The target is an MmcQ/YjbR family DNA-binding protein from Acidobacteriota, or possibly one domain of it: MNIEQLRKYCLSFQGATEDIKWGADLCFSVGAKMFCVTGADGGGGMSFKCTPQKFDELIERQGIDPAAYVGRYKWVHISNQKAVTPKELKDLIAESYRLVFDKLPPNVKKSIS

The starting design is a 74-residue minibinder: QNEEDAIYYRMLPTIERFKEKMREAAKNGDKEEVDDYFEEAGFFLFGFNDEKSKYLYDSIEEFYEDLMEEIESR

The two are predicted to dock like this:
């Protein structure tokens, strides 16, 4: 999945927005909370939130580690997209969006739907 | 060296601001809001993968743990 395909997919989620952070990172958010992060040039890997079960499963794979500083929130960092299929990656990002959305304050959730 | 120091001095005020916000949330006993600011601090530091960002993270993590223990003791 290239950067344009990723942007299109992430922005297809209701209320999703994009922003550049740290000078070069493309960040996708809902309700001001990030659910997917990658390098703006398509490099630097990709990070997103998982369920605890999926987190434990994924970090056993070569090329997938707990994300720095936010691994305690079950964020993973995929340094090599070959560690997942494109279909699996889309499913994981959709789950990240849902996990982040579900934790938003009720008034914020209503404003998005 | 000088570039790394410049980046560190830009990070420090932001981390101190997160600590201030966490303390404000803690005054209200809002553990979830404290955790939300700590999570945001982690994501702010996430894009800076160096020894100075790790130092700042350890500092705010200790601050977070102290605040959460304080709230639970009330």
């Amino acid at each position: 999945m290239n950067i344009e395909q990723l942007r299109k997919y992430c922005l297809s989620f209701q209320g999703a927005t994009e922003d550049i952070k740290w000078g070069a990172d493309l960040c996708f958010s809902v309700g001001a909370k990030m659910f997917c992060v990658t390098g703006a040039d398509g490099g630097g890997g990709m990070s997103f939130k998982c369920t605890p079960q999926k987190f434990d499963e994924l970090i056993e794979r070569q090329g997938i580690d707990p994300a720095a500083y936010v691994g305690r929130y079950k964020w993973v960092h995929i340094s090599n997209q070959k560690a997942v299929t494109p279909k699996e990656l889309k499913d994981l990002i959709a789950e990240s969006y849902r996990l982040v959305f579900d934790k938003l304050p009720p008034n914020v959730k209503k404003s998005i739907s | 060296q000088n570039e790394e120091d410049a980046i560190y001095y830009r990070m420090l005020p932001t981390i101190e601001r997160f600590k201030e916000k966490m303390r404000e949330a803690a005054k209200n006993g809002d553990k979830e809001e404290v955790d939300d600011y700590f999570e945001e601090a982690g994501f702010f530091l996430f894009g800076f993968n160096d020894e100075k960002s790790k130092y700042l993270y350890d500092s705010i993590e200790e601050f977070y743990e102290d605040l959460m223990e304080e709230i639970e003791s009330r």

The target site combines strand residues, including K33, M34, V37, S47, K49 and W75, with loops bearing W22, Y69, V70, R72 and Y73, and the helical K103. The binder meets it mainly through helix 2, supported by helix 3. All structures and effects on binding here are computed predictions, presumably reasonable but not measured.

Step 1 makes E39D+L45M in helix 2 of the starting design, and predicted affinity falls sharply. Binder E39 lies against target Y73 and binder L45 against target Y69. A shorter acid and a more flexible chain may fit these rings less well, but the variant cannot be placed reliably.

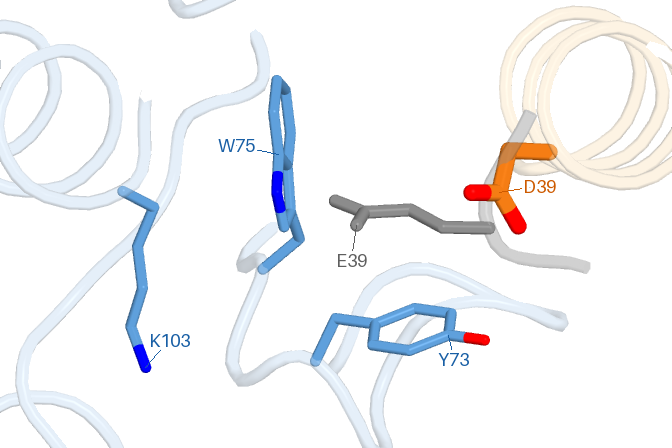
E39D near target Y73, W75 and K103, with the old side chain gray, the new one orange and target residues blue. Dashes in these pictures mark polar contacts in a single prediction; the text goes by what most predictions agree on, which may be fewer bonds.

Step 2, D36R+L45A+F46V, is predicted to weaken binding greatly. It shrinks the leucine beside target Y69 and the phenylalanine touching target W22, V37 and S47, while reversing a charge that has no steady partner. Lost nonpolar surface is a possible cause, though the new binding geometry is uncertain.

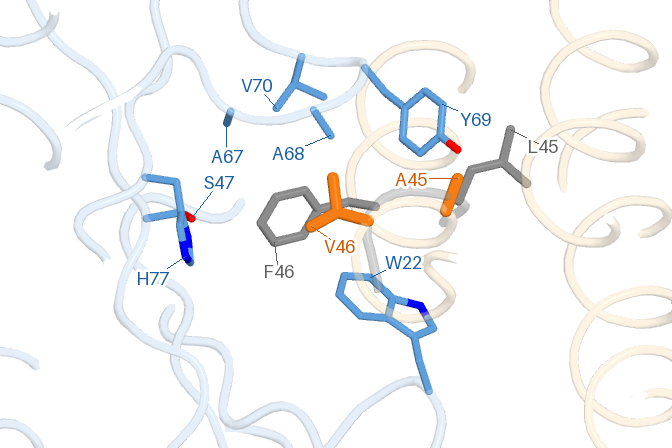
F46V and L45A with target W22, S47, Y69 and V70.

With T14I+F44A in step 3, predicted binding is improved. Binder residue 14, in helix 1, makes no steady contact before or after. Residue 44 hydrogen-bonds to target W22 through its backbone, which alanine does equally well. Elsewhere, binder D36 and E39 gain salt bridges to target K103, while S53 and K54 lose hydrogen bonds to target Y69. Removing the ring may let helix 2 settle differently, but neither substitution is tested alone. This becomes the working design.

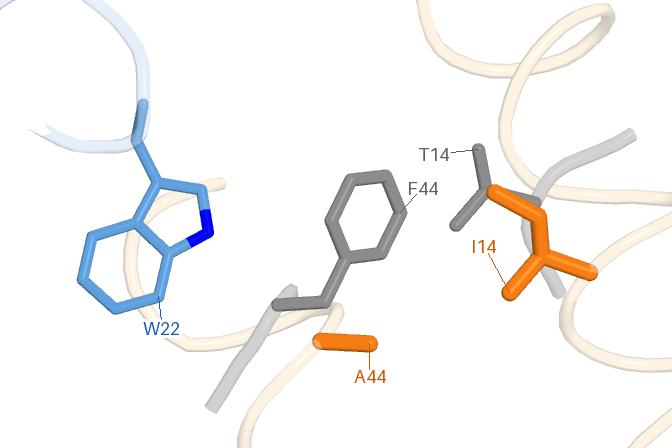
F44A and T14I with target W22.

Step 4 introduces E39Y+F46W, and the predicted effect is strongly negative. Tyrosine cannot keep the salt bridge to target K103, and tryptophan may be too bulky for the space among target W22, V37, S47, A67 and V70. No dependable model of the complex emerges to test either idea.

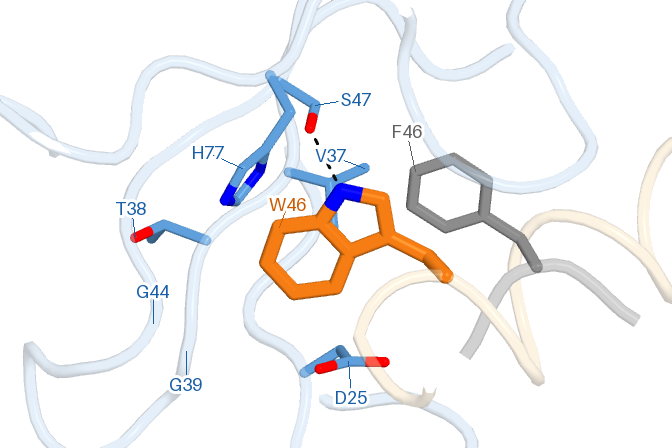
F46W with target D25, V37, S47 and H77.

In step 5, E40A+F46M+F48M lowers predicted affinity steeply. Binder A40 cannot pair with target K33, M46 retains only target V37 and S47, and M48, in the loop after helix 2, leaves target W22 and Y69. Binder D35 also loses target Y73, so the damage appears widely spread.

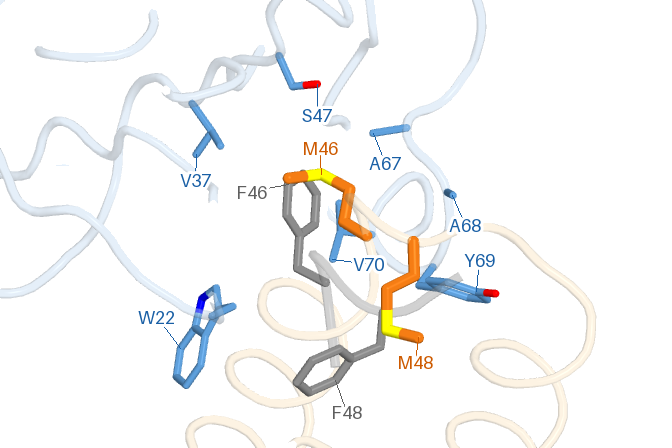
F46M and F48M with target W22, V37, S47 and Y69.

Step 6 tries D36E+F38I+E65F, and predicted binding is greatly reduced. In the working design, binder F38 rests against target R72, while E65 in helix 3 forms a salt bridge with it. Losing both ring and charge may leave that arginine poorly partnered, and the longer acid at 36 could disturb pairing with target K103. The variant's placement is too uncertain to tell.

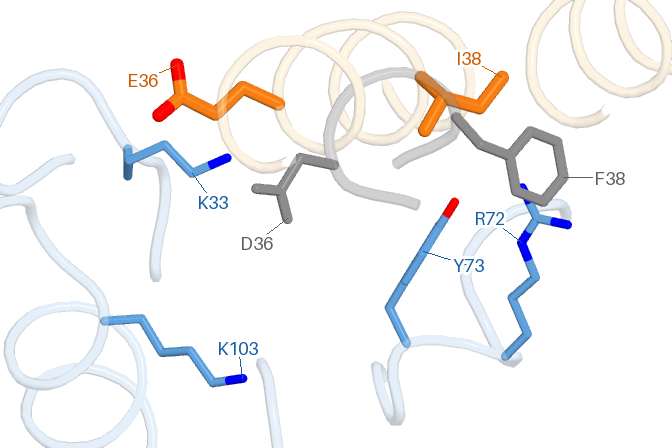
F38I and D36E with target K33, R72, Y73 and K103.

D36A+E40K+L45F, in step 7, is predicted to weaken binding. Binder F45 still meets target Y69, but the salt bridges to target K103 disappear, and binder K40 only brushes target K33. Removing acids and adding a positive charge probably suits these lysines poorly.

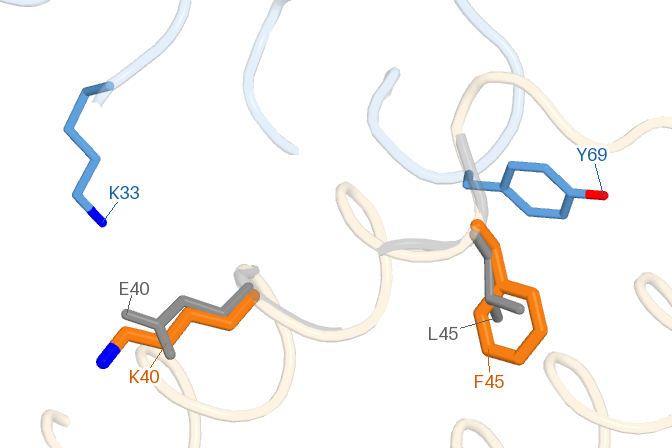
L45F and E40K with target K33 and Y69.

Step 8 pairs F46S+E65Y, and predicted affinity falls a long way. The small, polar serine gives up the phenylalanine's contacts and touches only target A68. Binder Y65 offers target R72 a hydrogen bond in place of a salt bridge, and the acids of helix 2 lose or exchange their lysine partners. Either substitution could be responsible.

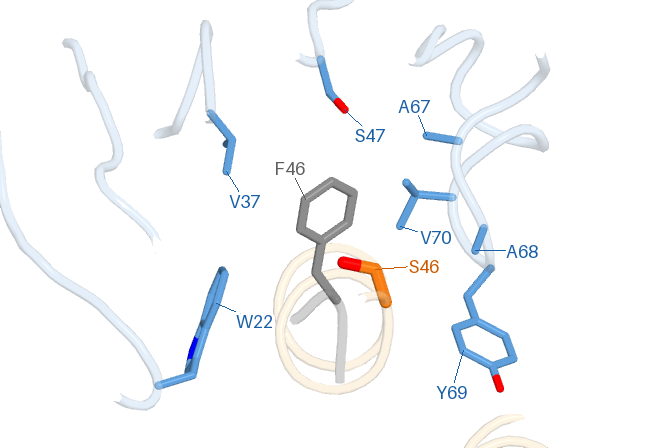
F46S with target W22, V37, S47, A68 and V70.

For D35S+E40T in step 9, the predicted effect is large and negative. Binder D35 lies against target Y73 and hydrogen-bonds to it, whereas serine makes no steady contact. Binder T40 loses target K33 and only grazes target W22. The salt bridges to target K103 also vanish, suggesting that this stretch of helix 2 loses its seating.

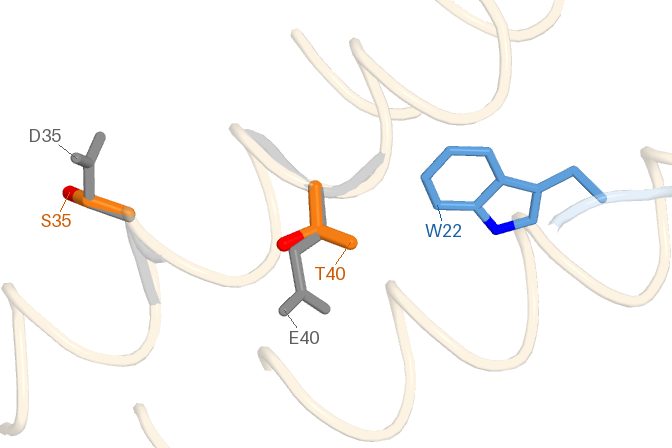
D35S and E40T with target W22, the old binder laid onto the new pose.

Step 10, G47K+N49M+Y57L, greatly reduces predicted binding. Binder loop residues 47 and 49 make only glancing contacts, although glycine may help the chain turn. Binder Y57, in helix 3, lies against target Y69 and hydrogen-bonds to its backbone, a bond leucine's side chain cannot supply. The variant finds no reliable position on the target.

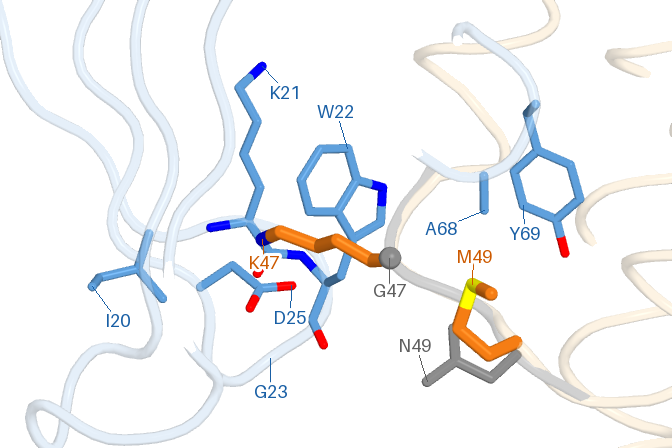
G47K and N49M near target W22, D25 and Y69, the variant laid onto the earlier design's pose.

Step 11 makes G47W+E65Y, and predicted affinity again falls sharply. The tryptophan hydrogen-bonds to target D25 and touches target G44, but the binder's salt bridges to target K33, R72 and K103 are lost. The same losses accompany E65Y in step 8, which casts suspicion on it without isolating it.

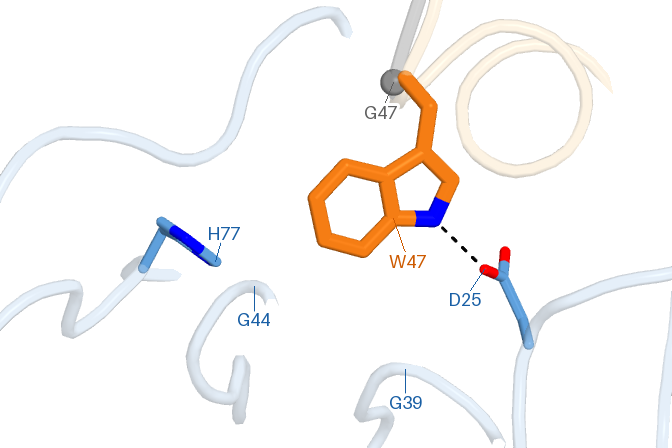
G47W with target D25, G39, G44 and H77, the old binder laid onto the new pose.

In step 12, D5E+A6R+F43I is predicted to strengthen binding. Binder residues 5 and 6, in helix 1, make no steady target contact. Isoleucine at 43 keeps the phenylalanine's partners, target M34, V70 and W75, with less bulk. Helix 1 now reaches target W22 through R10 and I14, and binder E39 switches from target K103 to K49, although E40 loses its salt bridge and A44 its hydrogen bond. A closer fit around the smaller side chain is plausible, but the three substitutions share the credit. All are carried into the working design.

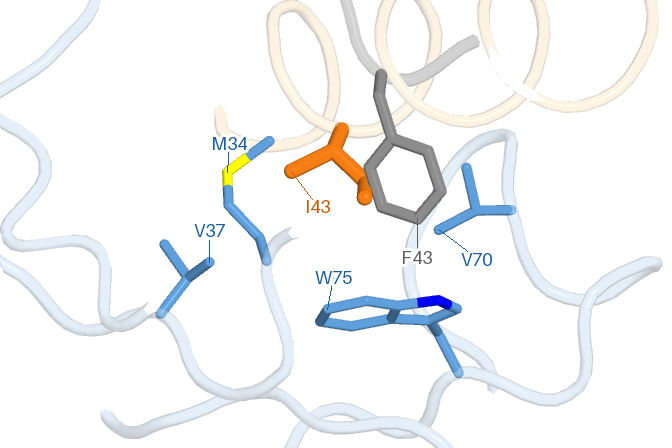
F43I with target M34, V37, V70 and W75.

With E39D+N49H+E61Q in step 13, predicted binding is severely reduced. Binder N49 and E61 touch the target only lightly, whereas E39 pairs with target K49, hydrogen-bonds to W75 and lies against Y73. Aspartate may be too short for this role, consistent with step 1, though again no trustworthy geometry results.

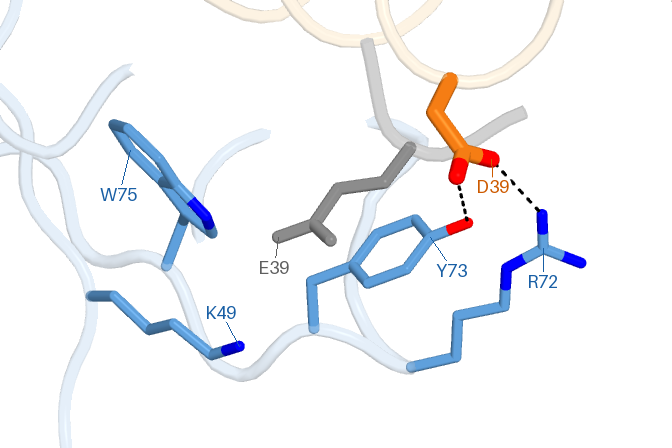
E39D with target K49, R72, Y73 and W75.

Step 14 introduces F18V+Y57L, with a strongly negative predicted effect. Binder L57 still touches target Y69 but lacks the hydrogen bond. The binder shifts, separating its I43, L45 and F46 from target V70, Y69 and V37, respectively. Binder F18, in helix 1, has no steady target contact, so any effect of shrinking it may act through the fold.

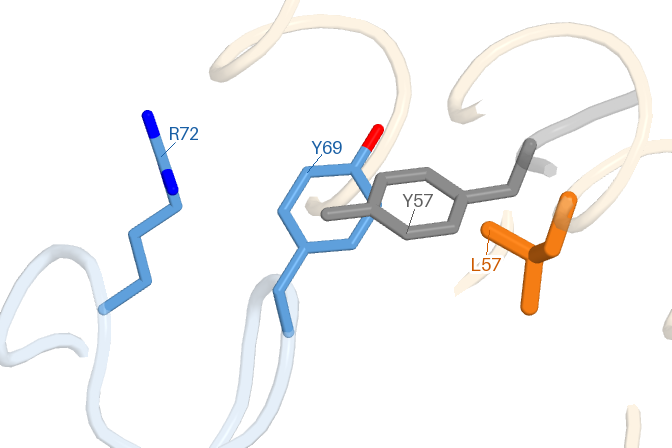
Y57L with target Y69 and R72.

R10N+F46L+S53N, in step 15, makes predicted affinity fall steeply. Binder N10 loses the hydrogen bond to the backbone of target W22, presumably for lack of reach. Binder L46 keeps target A67, A68 and V70 but loses V37 and S47, while residue 53 remains marginal beside target Y69.

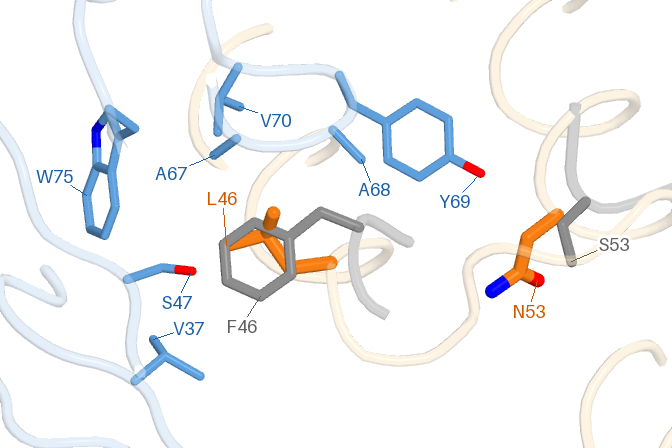
F46L and S53N with target V37, S47, Y69 and V70.

Step 16 makes F46A+K54Q, and predicted binding is essentially unchanged. Binder A46 touches only target A68, and Q54 in helix 3 mostly withdraws from target Y69. The contacts do not explain this tolerance, which cautions against blaming earlier losses on residue 46 alone. The working design is retained.

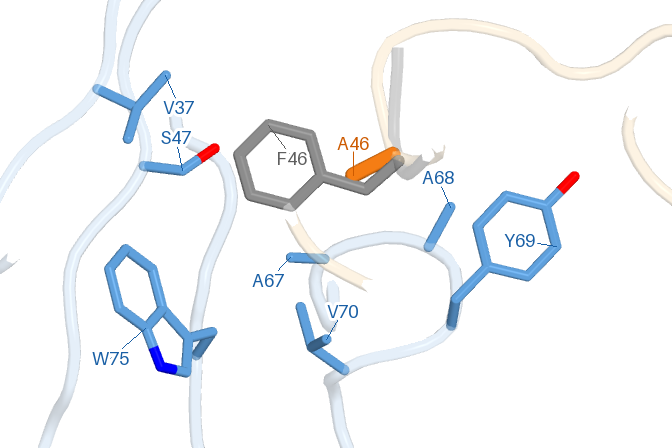
F46A with target V37, S47, A68 and V70.

The best design comes from step 12 and carries D5E+A6R+T14I+F43I+F44A. Its interface is modelled with confidence, and its predicted affinity is far above that of the start: QNEEERIYYRMLPIIERFKEKMREAAKNGDKEEVDDYFEEAGIALFGFNDEKSKYLYDSIEEFYEDLMEEIESR

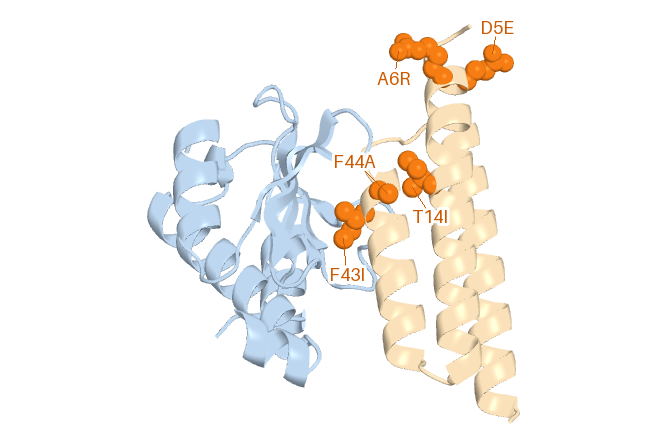
The final complex, with the target pale blue, the binder pale orange and side chains that differ from the start as orange spheres.

The predictions favor a binder with a compact nonpolar center on helix 2: isoleucine at 43 against target M34, V70 and W75, and alanine at 44 beside target W22, which helix 1 also engages through R10, M11 and I14. Around this center, they favor aspartate at 35 for target Y73, the longer glutamate at 39 for target K49 and W75, and phenylalanine at 38 against target R72 and Y73. Target Y69 is best served by leucine at 45 and a hydrogen-bonding tyrosine at 57. Phenylalanine at 46 covers target V37, S47 and the nearby loop, although alanine is tolerated there alongside K54Q.

The changes to avoid are shortening or replacing binder E39, removing the acids at 35, 36, 40 or 65, putting leucine at 57, and enlarging G47. Each is predicted to be unfavorable only in combination with other substitutions, so the evidence is firmest where the pattern repeats.